A nanobody against an Actinoalloteichus iron-sulfur cluster biosynthesis protein

The surface that the nanobody covers on this iron-sulfur cluster biosynthesis protein from Actinoalloteichus is made of β-strands, a neighbouring helix and short loops. All structures and binding outcomes described here come from computation, not measurement.

Target sequence: MLAVTDAAAEAINDLRNAEGQPDTSGLRFDVDSENEEGAALAVSLCSEPDQEDQVVGSGPGARVFLSPGAVDYLRDKVLDVQPDEDGEMAFALLDQQT

Starting nanobody: QVQLQESGGGLEQPGGSLRLSCATSGVTGGIEELGWYRQAPGKQRELVATFVGGRFKFYADFVEGRFTISRDNAKNTVYLQMNGLRPEDTAVYYCHAEVFDSDEGLDYGYWGQGTQVTVSS

Computed backbone of the complex, before any changes:
């Protein structure tokens, strides 16, 4: 299962509030895995999950929506926030430490 | 009509740098995602770096701090600064935008034509 750090949860809340999105909004990951050449990860801010999405996180808190392919693709990842070379905070995927 | 035009691709050596630009025009609705994807021969397009909700950055794990996305709202342009290039970065790089059309209540995805980045070994 994708893990979400407290820092990433806070950043998702900040994103939702800054964009004026409803409380149902979350960061959505989509993976199109219909063929085997590789996984096509995509990310967006969505006002609500798709019907088949798995939702990670609590109700009014930070929400992450995972398409069925994204559930599998991200099962050993952590969503975190790190500064980039410009010093601006960015979402990042890291490996879980079991 | 929304149009995306990429530029800045080229041939580089490992460890080299390139800066990609994507000029956007015709956007009348809200931008929900604006950034860069790439496609190597025989592979699916994959996310490289993008702005989510217009200003929050997301980087794919393989970027490993080597690329930086930025934007100039006055020029309606998003940039990808690529440093530490590797042969694995060889691909066509596409600009992508997800735009909400409030008149129709629908999201629309738009792609540029792509710019080739080649990193020789």
């Amino acid at each position: 299962m994708l893990a979400v750090t407290d820092a990433a949860a806070e950043a998702i809340n900040d994103l939702r509030n800054a964009e004026g999105q409803p409380d149902t909004s979350g960061l959505r990951f989509d993976v199109d895995s219909e063929n085997e050449e590789g996984a096509a990860l995509a990310v967006s801010l969505c006002s609500e999950p798709d019907q088949e999405d798995q939702v990670v996180g609590s109700g009014p808190g930070a929400r992450v929506f995972l398409s069925p392919g994204a559930v599998d693709y991200l099962r050993d990842k952590v969503l975190d926030v790190q500064p980039d070379e410009d010093g601006e905070m960015a979402f990042a995927l890291l490996d879980q430490q079991t | 009509q929304v149009q995306l035009q990429e530029s800045g691709g080229g041939l580089e050596q490992p460890g080299g740098s390139l800066r990609l630009s994507c000029a956007t025009s015709g956007v009348t609705g809200g931008i929900e995602e604006l950034g860069w994807y790439r496609q190597a021969p025989g592979k699916q397009r994959e996310l490289v770096a993008t702005f989510v909700g217009g200003r929050f950055k997301f980087y794919a794990d393989f970027v490993e701090g080597r690329f930086t996305i930025s934007r100039d709202n006055a020029k309606n342009t998003v940039y990808l600064q690529m440093n530490g290039l590797r042969p694995e970065d060889t691909a066509v790089y596409y600009c992508h935008a997800e735009v909400f059309d409030s008149d129709e209540g629908l999201d629309y995805g738009y792609w540029g034509q792509g710019t080739q980045v080649t990193v020789s070994s």

Residues are numbered sequentially along each chain, without an antibody numbering scheme. Each round modifies the reference, meaning the best design so far, and is judged against it. Substitutions are always in the binder.

The first round combines Gly53 to Val, Phe56 to Tyr and Tyr59 to Arg, all in CDR2. If the binder takes these on, its engagement with the target is predicted to be severely impaired. In the reference, Gly53 grazes the target, Phe56 lies against target Asp14, Leu15 and Phe91, and Tyr59 hydrogen-bonds to target Asp84 and pairs its backbone with Phe91. The variant has no reliable pose, so the blame cannot be apportioned, and it is discarded.

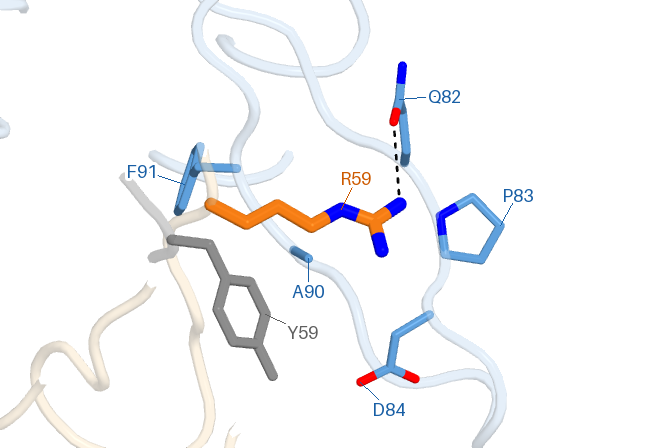
Tyr59 to Arg near target Asp84, Ala90 and Phe91, with the old side chain gray, the new one orange and target residues blue. Each close-up shows one of several predicted models, with close polar atoms joined by dashes; the text goes by what most predictions agree on, which may be fewer bonds.

The Glu98 to Leu change, in CDR3, is predicted to be roughly neutral for binding. Neither side chain makes a lasting contact with the target, which probably explains why removing the charge matters so little. Glu98 stays.

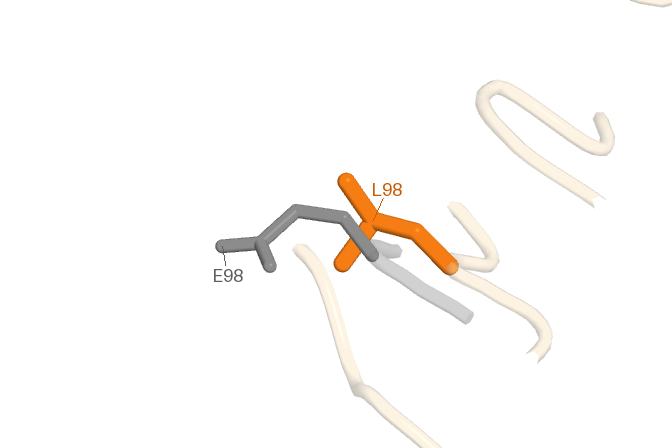
Glu98 to Leu, with no target residue near enough to be drawn.

Gly53 to Glu seems, in the model, to help binding. Where glycine only brushes target Leu15, Glu19 and Leu45, glutamate rests against Glu19 and Leu45 and hydrogen-bonds to the Leu45 backbone. Binder Arg55 also gains contact with target Leu15, and Tyr59 a backbone bond to Leu93, although Val52 and Phe56 give up some packing. The added contact apparently outweighs the cost of bringing a negative charge close to Glu19. This variant becomes the reference.

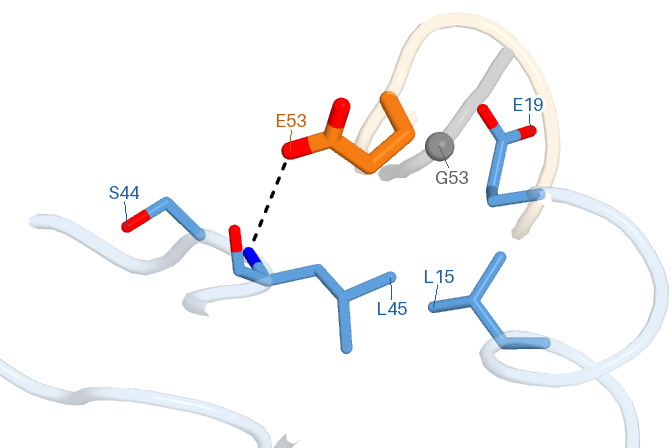
Gly53 to Glu beside target Leu15, Glu19, Ser44 and Leu45.

With Gly30 to Arg, in CDR1, the binder is expected to associate about as readily as the reference. The position has no persistent partner before or after, so the new positive charge seems to go unused. Gly30 is retained.

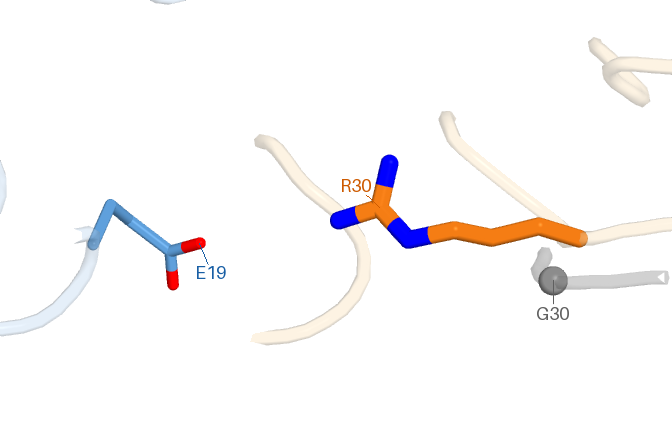
Gly30 to Arg, with target Glu19.

The next round joins Glu53 to Ser, Phe58 to Ser and Tyr59 to Asn. Versus the reference, this variant is predicted to be much the weaker binder. Smaller polar side chains replace the glutamate on target Leu45, the tyrosine at Asp84, and the phenylalanine that sits among target Phe29, Val43, Phe91 and Leu93. No dependable pose emerges, plausibly because so much packing surface goes at once, and the set is dropped.

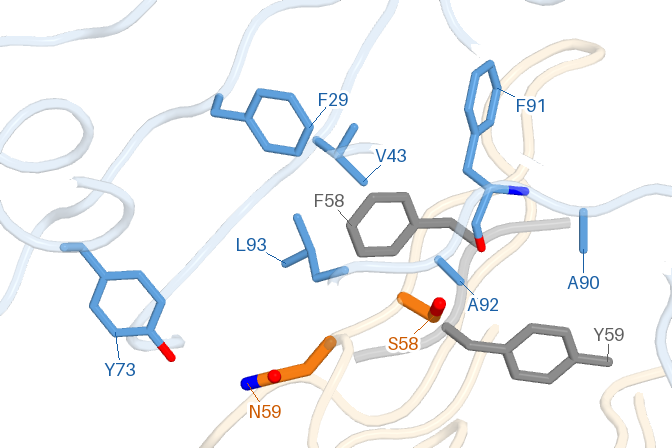
Tyr59 to Asn and Phe58 to Ser, overlaid on the earlier pose near target Phe29, Val43, Phe91 and Leu93.

Phe58 to Leu sharply weakens predicted binding. Leucine still touches target Val43 and Phe91 but no longer reaches Phe29 or Leu93, and binder Arg55 and Phe56 lose packing as well. Hydrophobicity alone appears insufficient: this patch seems to need the breadth of the aromatic ring. Phe58 stays.

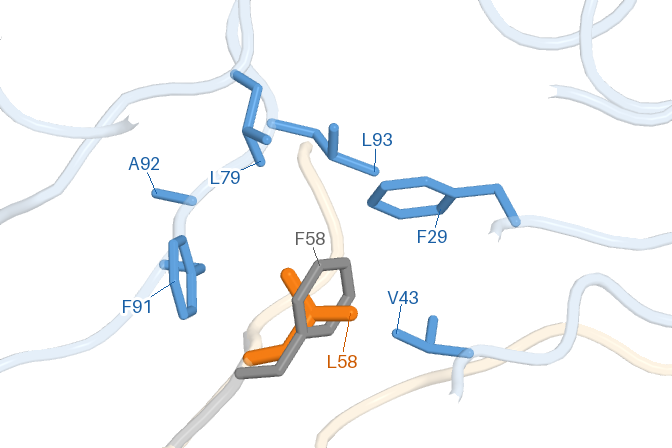
Phe58 to Leu among target Phe29, Val43, Phe91 and Leu93.

If the binder takes on Lys57 to Tyr, its modelled engagement is greatly impaired. The lysine forms salt bridges with target Asp84, Asp86 and Glu88, lies along Ala90 and pairs its backbone with Phe91. A neutral ring cannot balance that acidic cluster, which may be why no credible pose is found. Lysine is kept.

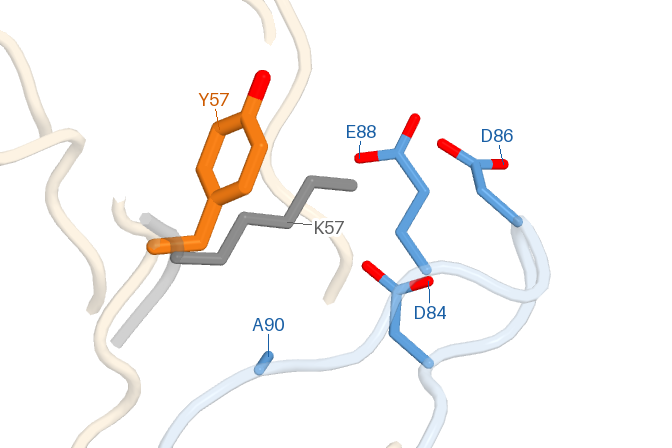
Lys57 to Tyr, overlaid on the earlier pose beside target Asp84, Asp86, Glu88 and Ala90.

The combined change of Glu33 to Thr, Val52 to Ile and Gly54 to Leu is predicted to help binding. In CDR1, Thr33 meets target Ser44, whereas the glutamate had no stable partner. Ile52 keeps the valine's contacts with target Val43 and Ser44 and extends to Leu15. Position 54 remains without steady contact. Nearby, framework Tyr37 gains a hydrogen bond to the target's Leu41 backbone, while Glu53 loses its bond to Leu45 but now touches Leu15. Closer packing is a reasonable explanation, though no single substitution can be credited. All three enter the reference.

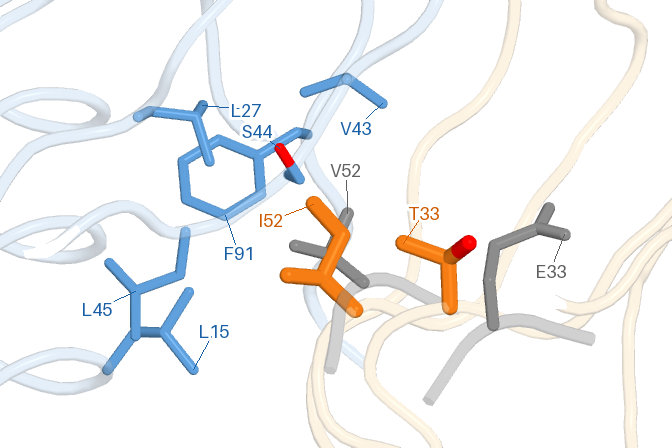
Val52 to Ile and Glu33 to Thr near target Leu15, Val43, Ser44 and Leu45.

Together, Arg55 to Lys, Phe58 to Asn and Tyr59 to Ser seem to hurt predicted binding badly. In the reference, Arg55 rests on target Leu15 and Ala18 and forms a salt bridge with Glu19. Lysine preserves that charge, but the other two substitutions strip away the rings that cover the hydrophobic patch and Asp84. The variant cannot be placed with confidence and is set aside, leaving the effect of Lys55 itself unknown.

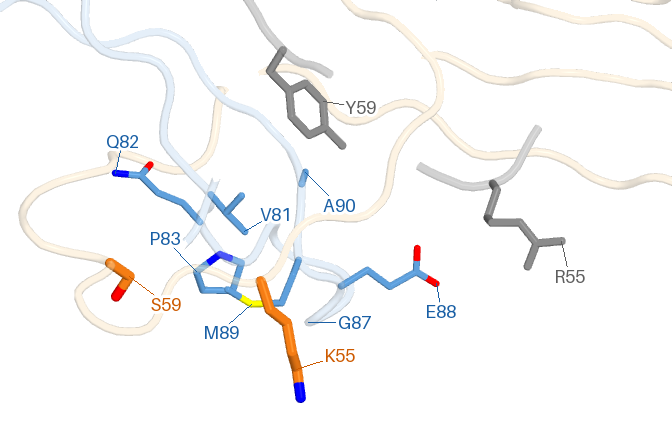
Arg55 to Lys and Tyr59 to Ser, overlaid on the earlier pose, with target Val81, Glu88, Met89 and Ala90.

The Phe56 to Met variant is computed to associate more readily than the reference. Phenylalanine contacts target Ala11, Asp14, Leu15 and Phe91. Methionine keeps Leu15 and Phe91 but trades the other helix residues for Val81, Met89 and Ala90 on the strands, and binder Ile52 now touches Phe91 too. A flexible, unbranched side chain probably settles into this nonpolar recess better than a rigid ring does. Met56 is carried forward.

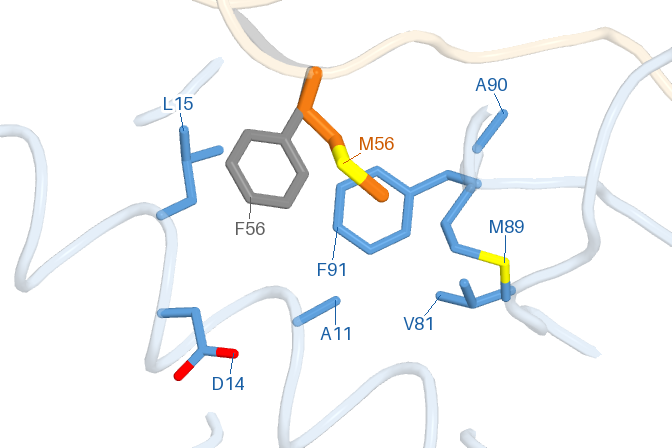
Phe56 to Met among target Ala11, Asp14, Leu15, Val81, Met89, Ala90 and Phe91.

Versus the reference, the Thr33 to Asn variant is predicted to be about an equally good binder. Packing against target Ser44 gives way to a hydrogen bond with the Val43 backbone, apparently an even exchange. Thr33 remains.

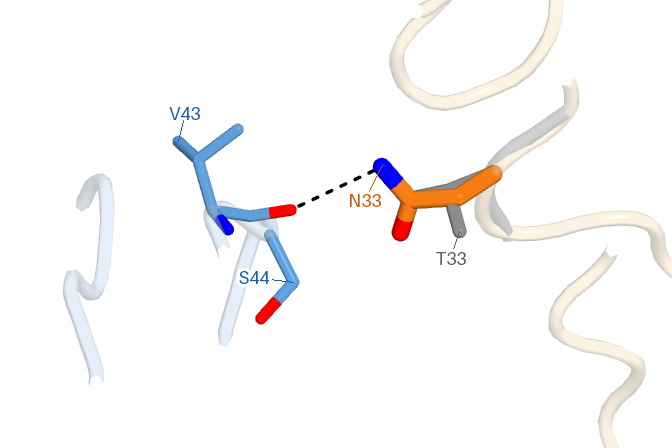
Thr33 to Asn beside target Val43 and Ser44.

Ile52 to Asp greatly weakens computed binding. Isoleucine spans target Leu15, Val43, Ser44 and Phe91, whereas aspartate holds only Val43. The pose shifts, and binder Thr33 and Leu47 leave target Ser44 and Leu41. A carboxylate is costly to strip of water, and these largely nonpolar neighbours presumably offer little in return. The substitution is rejected.

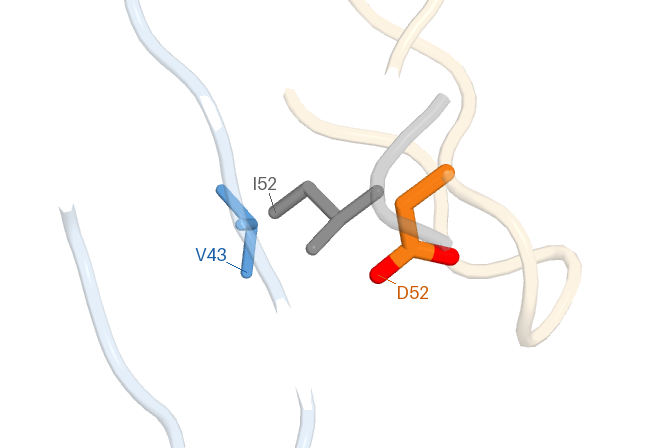
Ile52 to Asp near target Val43, with the earlier binder overlaid on the new pose.

If the binder takes on Thr33 to Ile, Ile52 to Tyr and Lys57 to Arg, its engagement is expected to be heavily impaired. The contacts at stake are with target Ser44, the Leu15 and Val43 surface, and the acidic cluster. Arginine keeps the positive charge but changes its shape, and tyrosine adds considerable bulk. With no trustworthy pose, the cause stays unresolved, and none of the three is adopted.

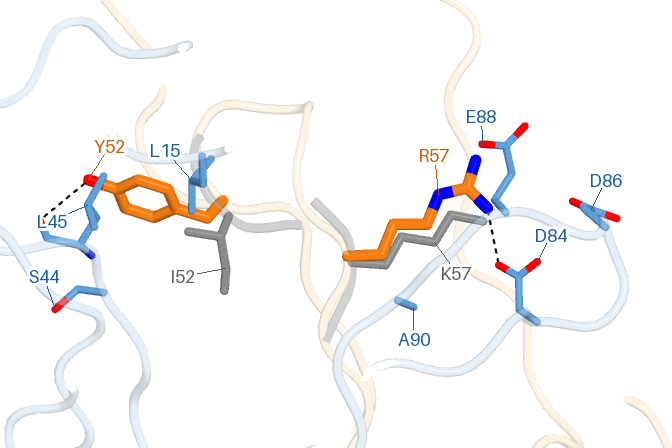
Lys57 to Arg and Ile52 to Tyr, with target Leu15, Ser44, Asp84, Asp86 and Glu88.

The Glu53 to Gly change, a return to the starting residue, is predicted to hurt binding substantially. Glycine loses target Leu45 and only skims Glu19, while binder Tyr37 and Leu47 let go of target Leu41, and Arg55 of Leu15. Relief of the like-charge pairing and a new bond from the Leu54 backbone to Glu19 do not compensate. The glutamate, which is kept, may help to seat the whole loop.

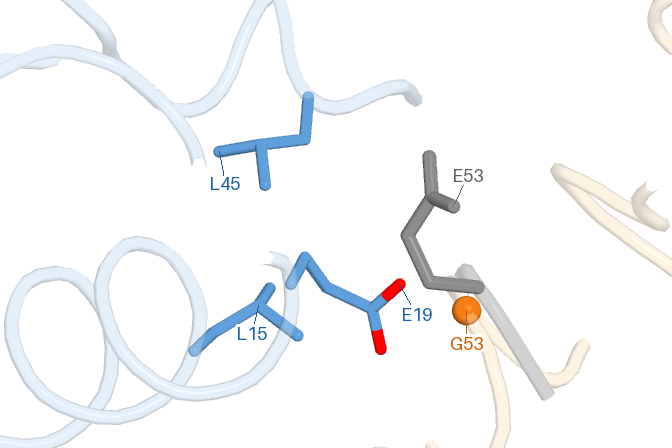
Glu53 to Gly beside target Leu15, Glu19 and Leu45.

Lys57 to Trp seems, by prediction, to be very harmful to binding. Like tyrosine, tryptophan offers a bulky neutral ring where lysine offers a charge to target Asp84, Asp86 and Glu88, and again no convincing pose results. Lost salt bridges, crowding or both could be responsible. Lys57 stays.

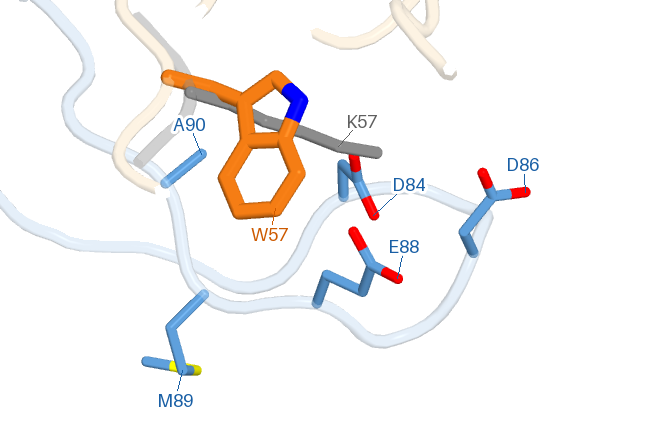
Lys57 to Trp, overlaid on the earlier pose near target Asp84, Asp86 and Glu88.

With Phe58 to Ser alone, the binder is expected to associate far less readily than the reference, and it has no reliable pose. A small hydroxyl side chain can hardly replace a ring spread over target Phe29, Leu41, Val43, Phe91 and Leu93. This loss could by itself account for the earlier combination containing Ser58. Phenylalanine is retained.

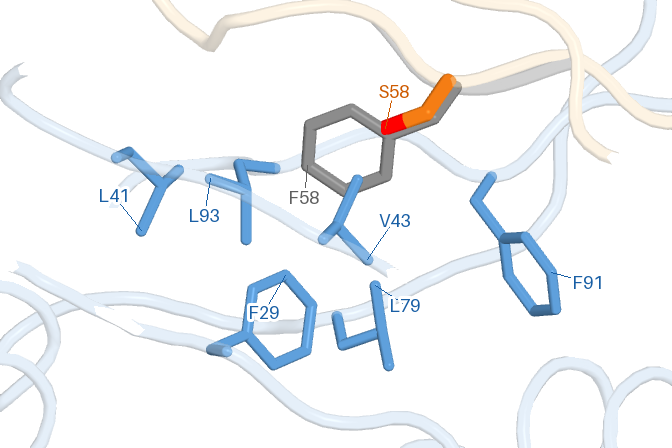
Phe58 to Ser, overlaid on the earlier pose among target Phe29, Leu41, Val43, Phe91 and Leu93.

Versus the reference, the Ile52 to Tyr variant is predicted to be a far weaker binder. Tyrosine keeps target Val43 and Ser44 but loses Leu15 and Phe91, and binder Thr33, Glu53 and Arg55 each lose packing. The ring is probably too large for the site and displaces its neighbours, which may also explain the earlier combination containing Tyr52. Ile52 stays.

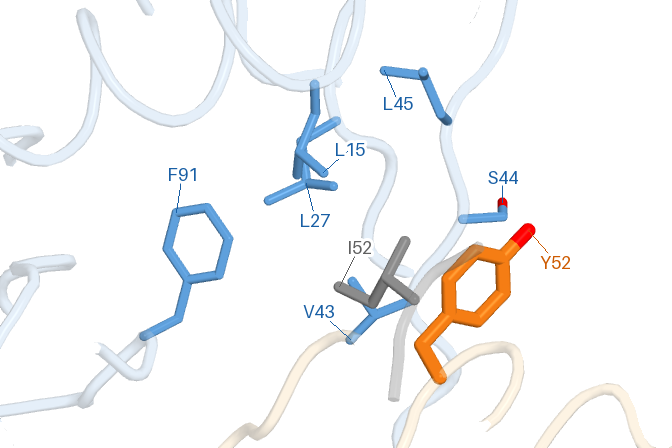
Ile52 to Tyr among target Leu15, Leu27, Val43, Ser44, Leu45 and Phe91.

The best design overall is the reference established by Phe56 to Met. It differs from the start at Thr33, Ile52, Glu53, Leu54 and Met56, has a confidently modelled interface, and is predicted to bind far better.

Final nanobody: QVQLQESGGGLEQPGGSLRLSCATSGVTGGIETLGWYRQAPGKQRELVATFIELRMKFYADFVEGRFTISRDNAKNTVYLQMNGLRPEDTAVYYCHAEVFDSDEGLDYGYWGQGTQVTVSS

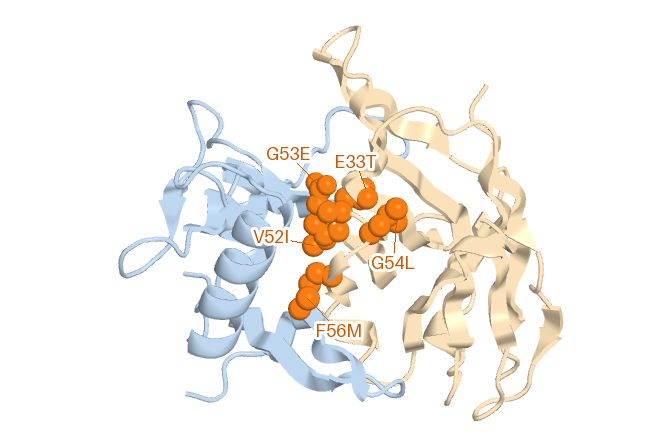
The final complex, with the target pale blue, the binder pale orange and the side chains that differ from the start as orange spheres.

On this target, the predictions favor an interface carried by CDR2, with hydrophobic side chains matched closely to their sites. They favor phenylalanine at binder position 58 over the patch around target Phe29, Val43, Phe91 and Leu93, methionine at 56 reaching Val81 and Met89, and a branched aliphatic residue such as isoleucine at 52. At the edges, they favor Lys57 against target Asp84, Asp86 and Glu88, and glutamate over glycine at 53, despite nearby target Glu19. Arg55 and Tyr59 supply a salt bridge and strand pairing in the model, though neither is varied alone. Position 33 accepts threonine or asparagine, and the single changes at 30 and 98 make little difference. The predictions argue against a smaller side chain at 58, an aromatic ring at 57, and an acid or a bulky ring at 52.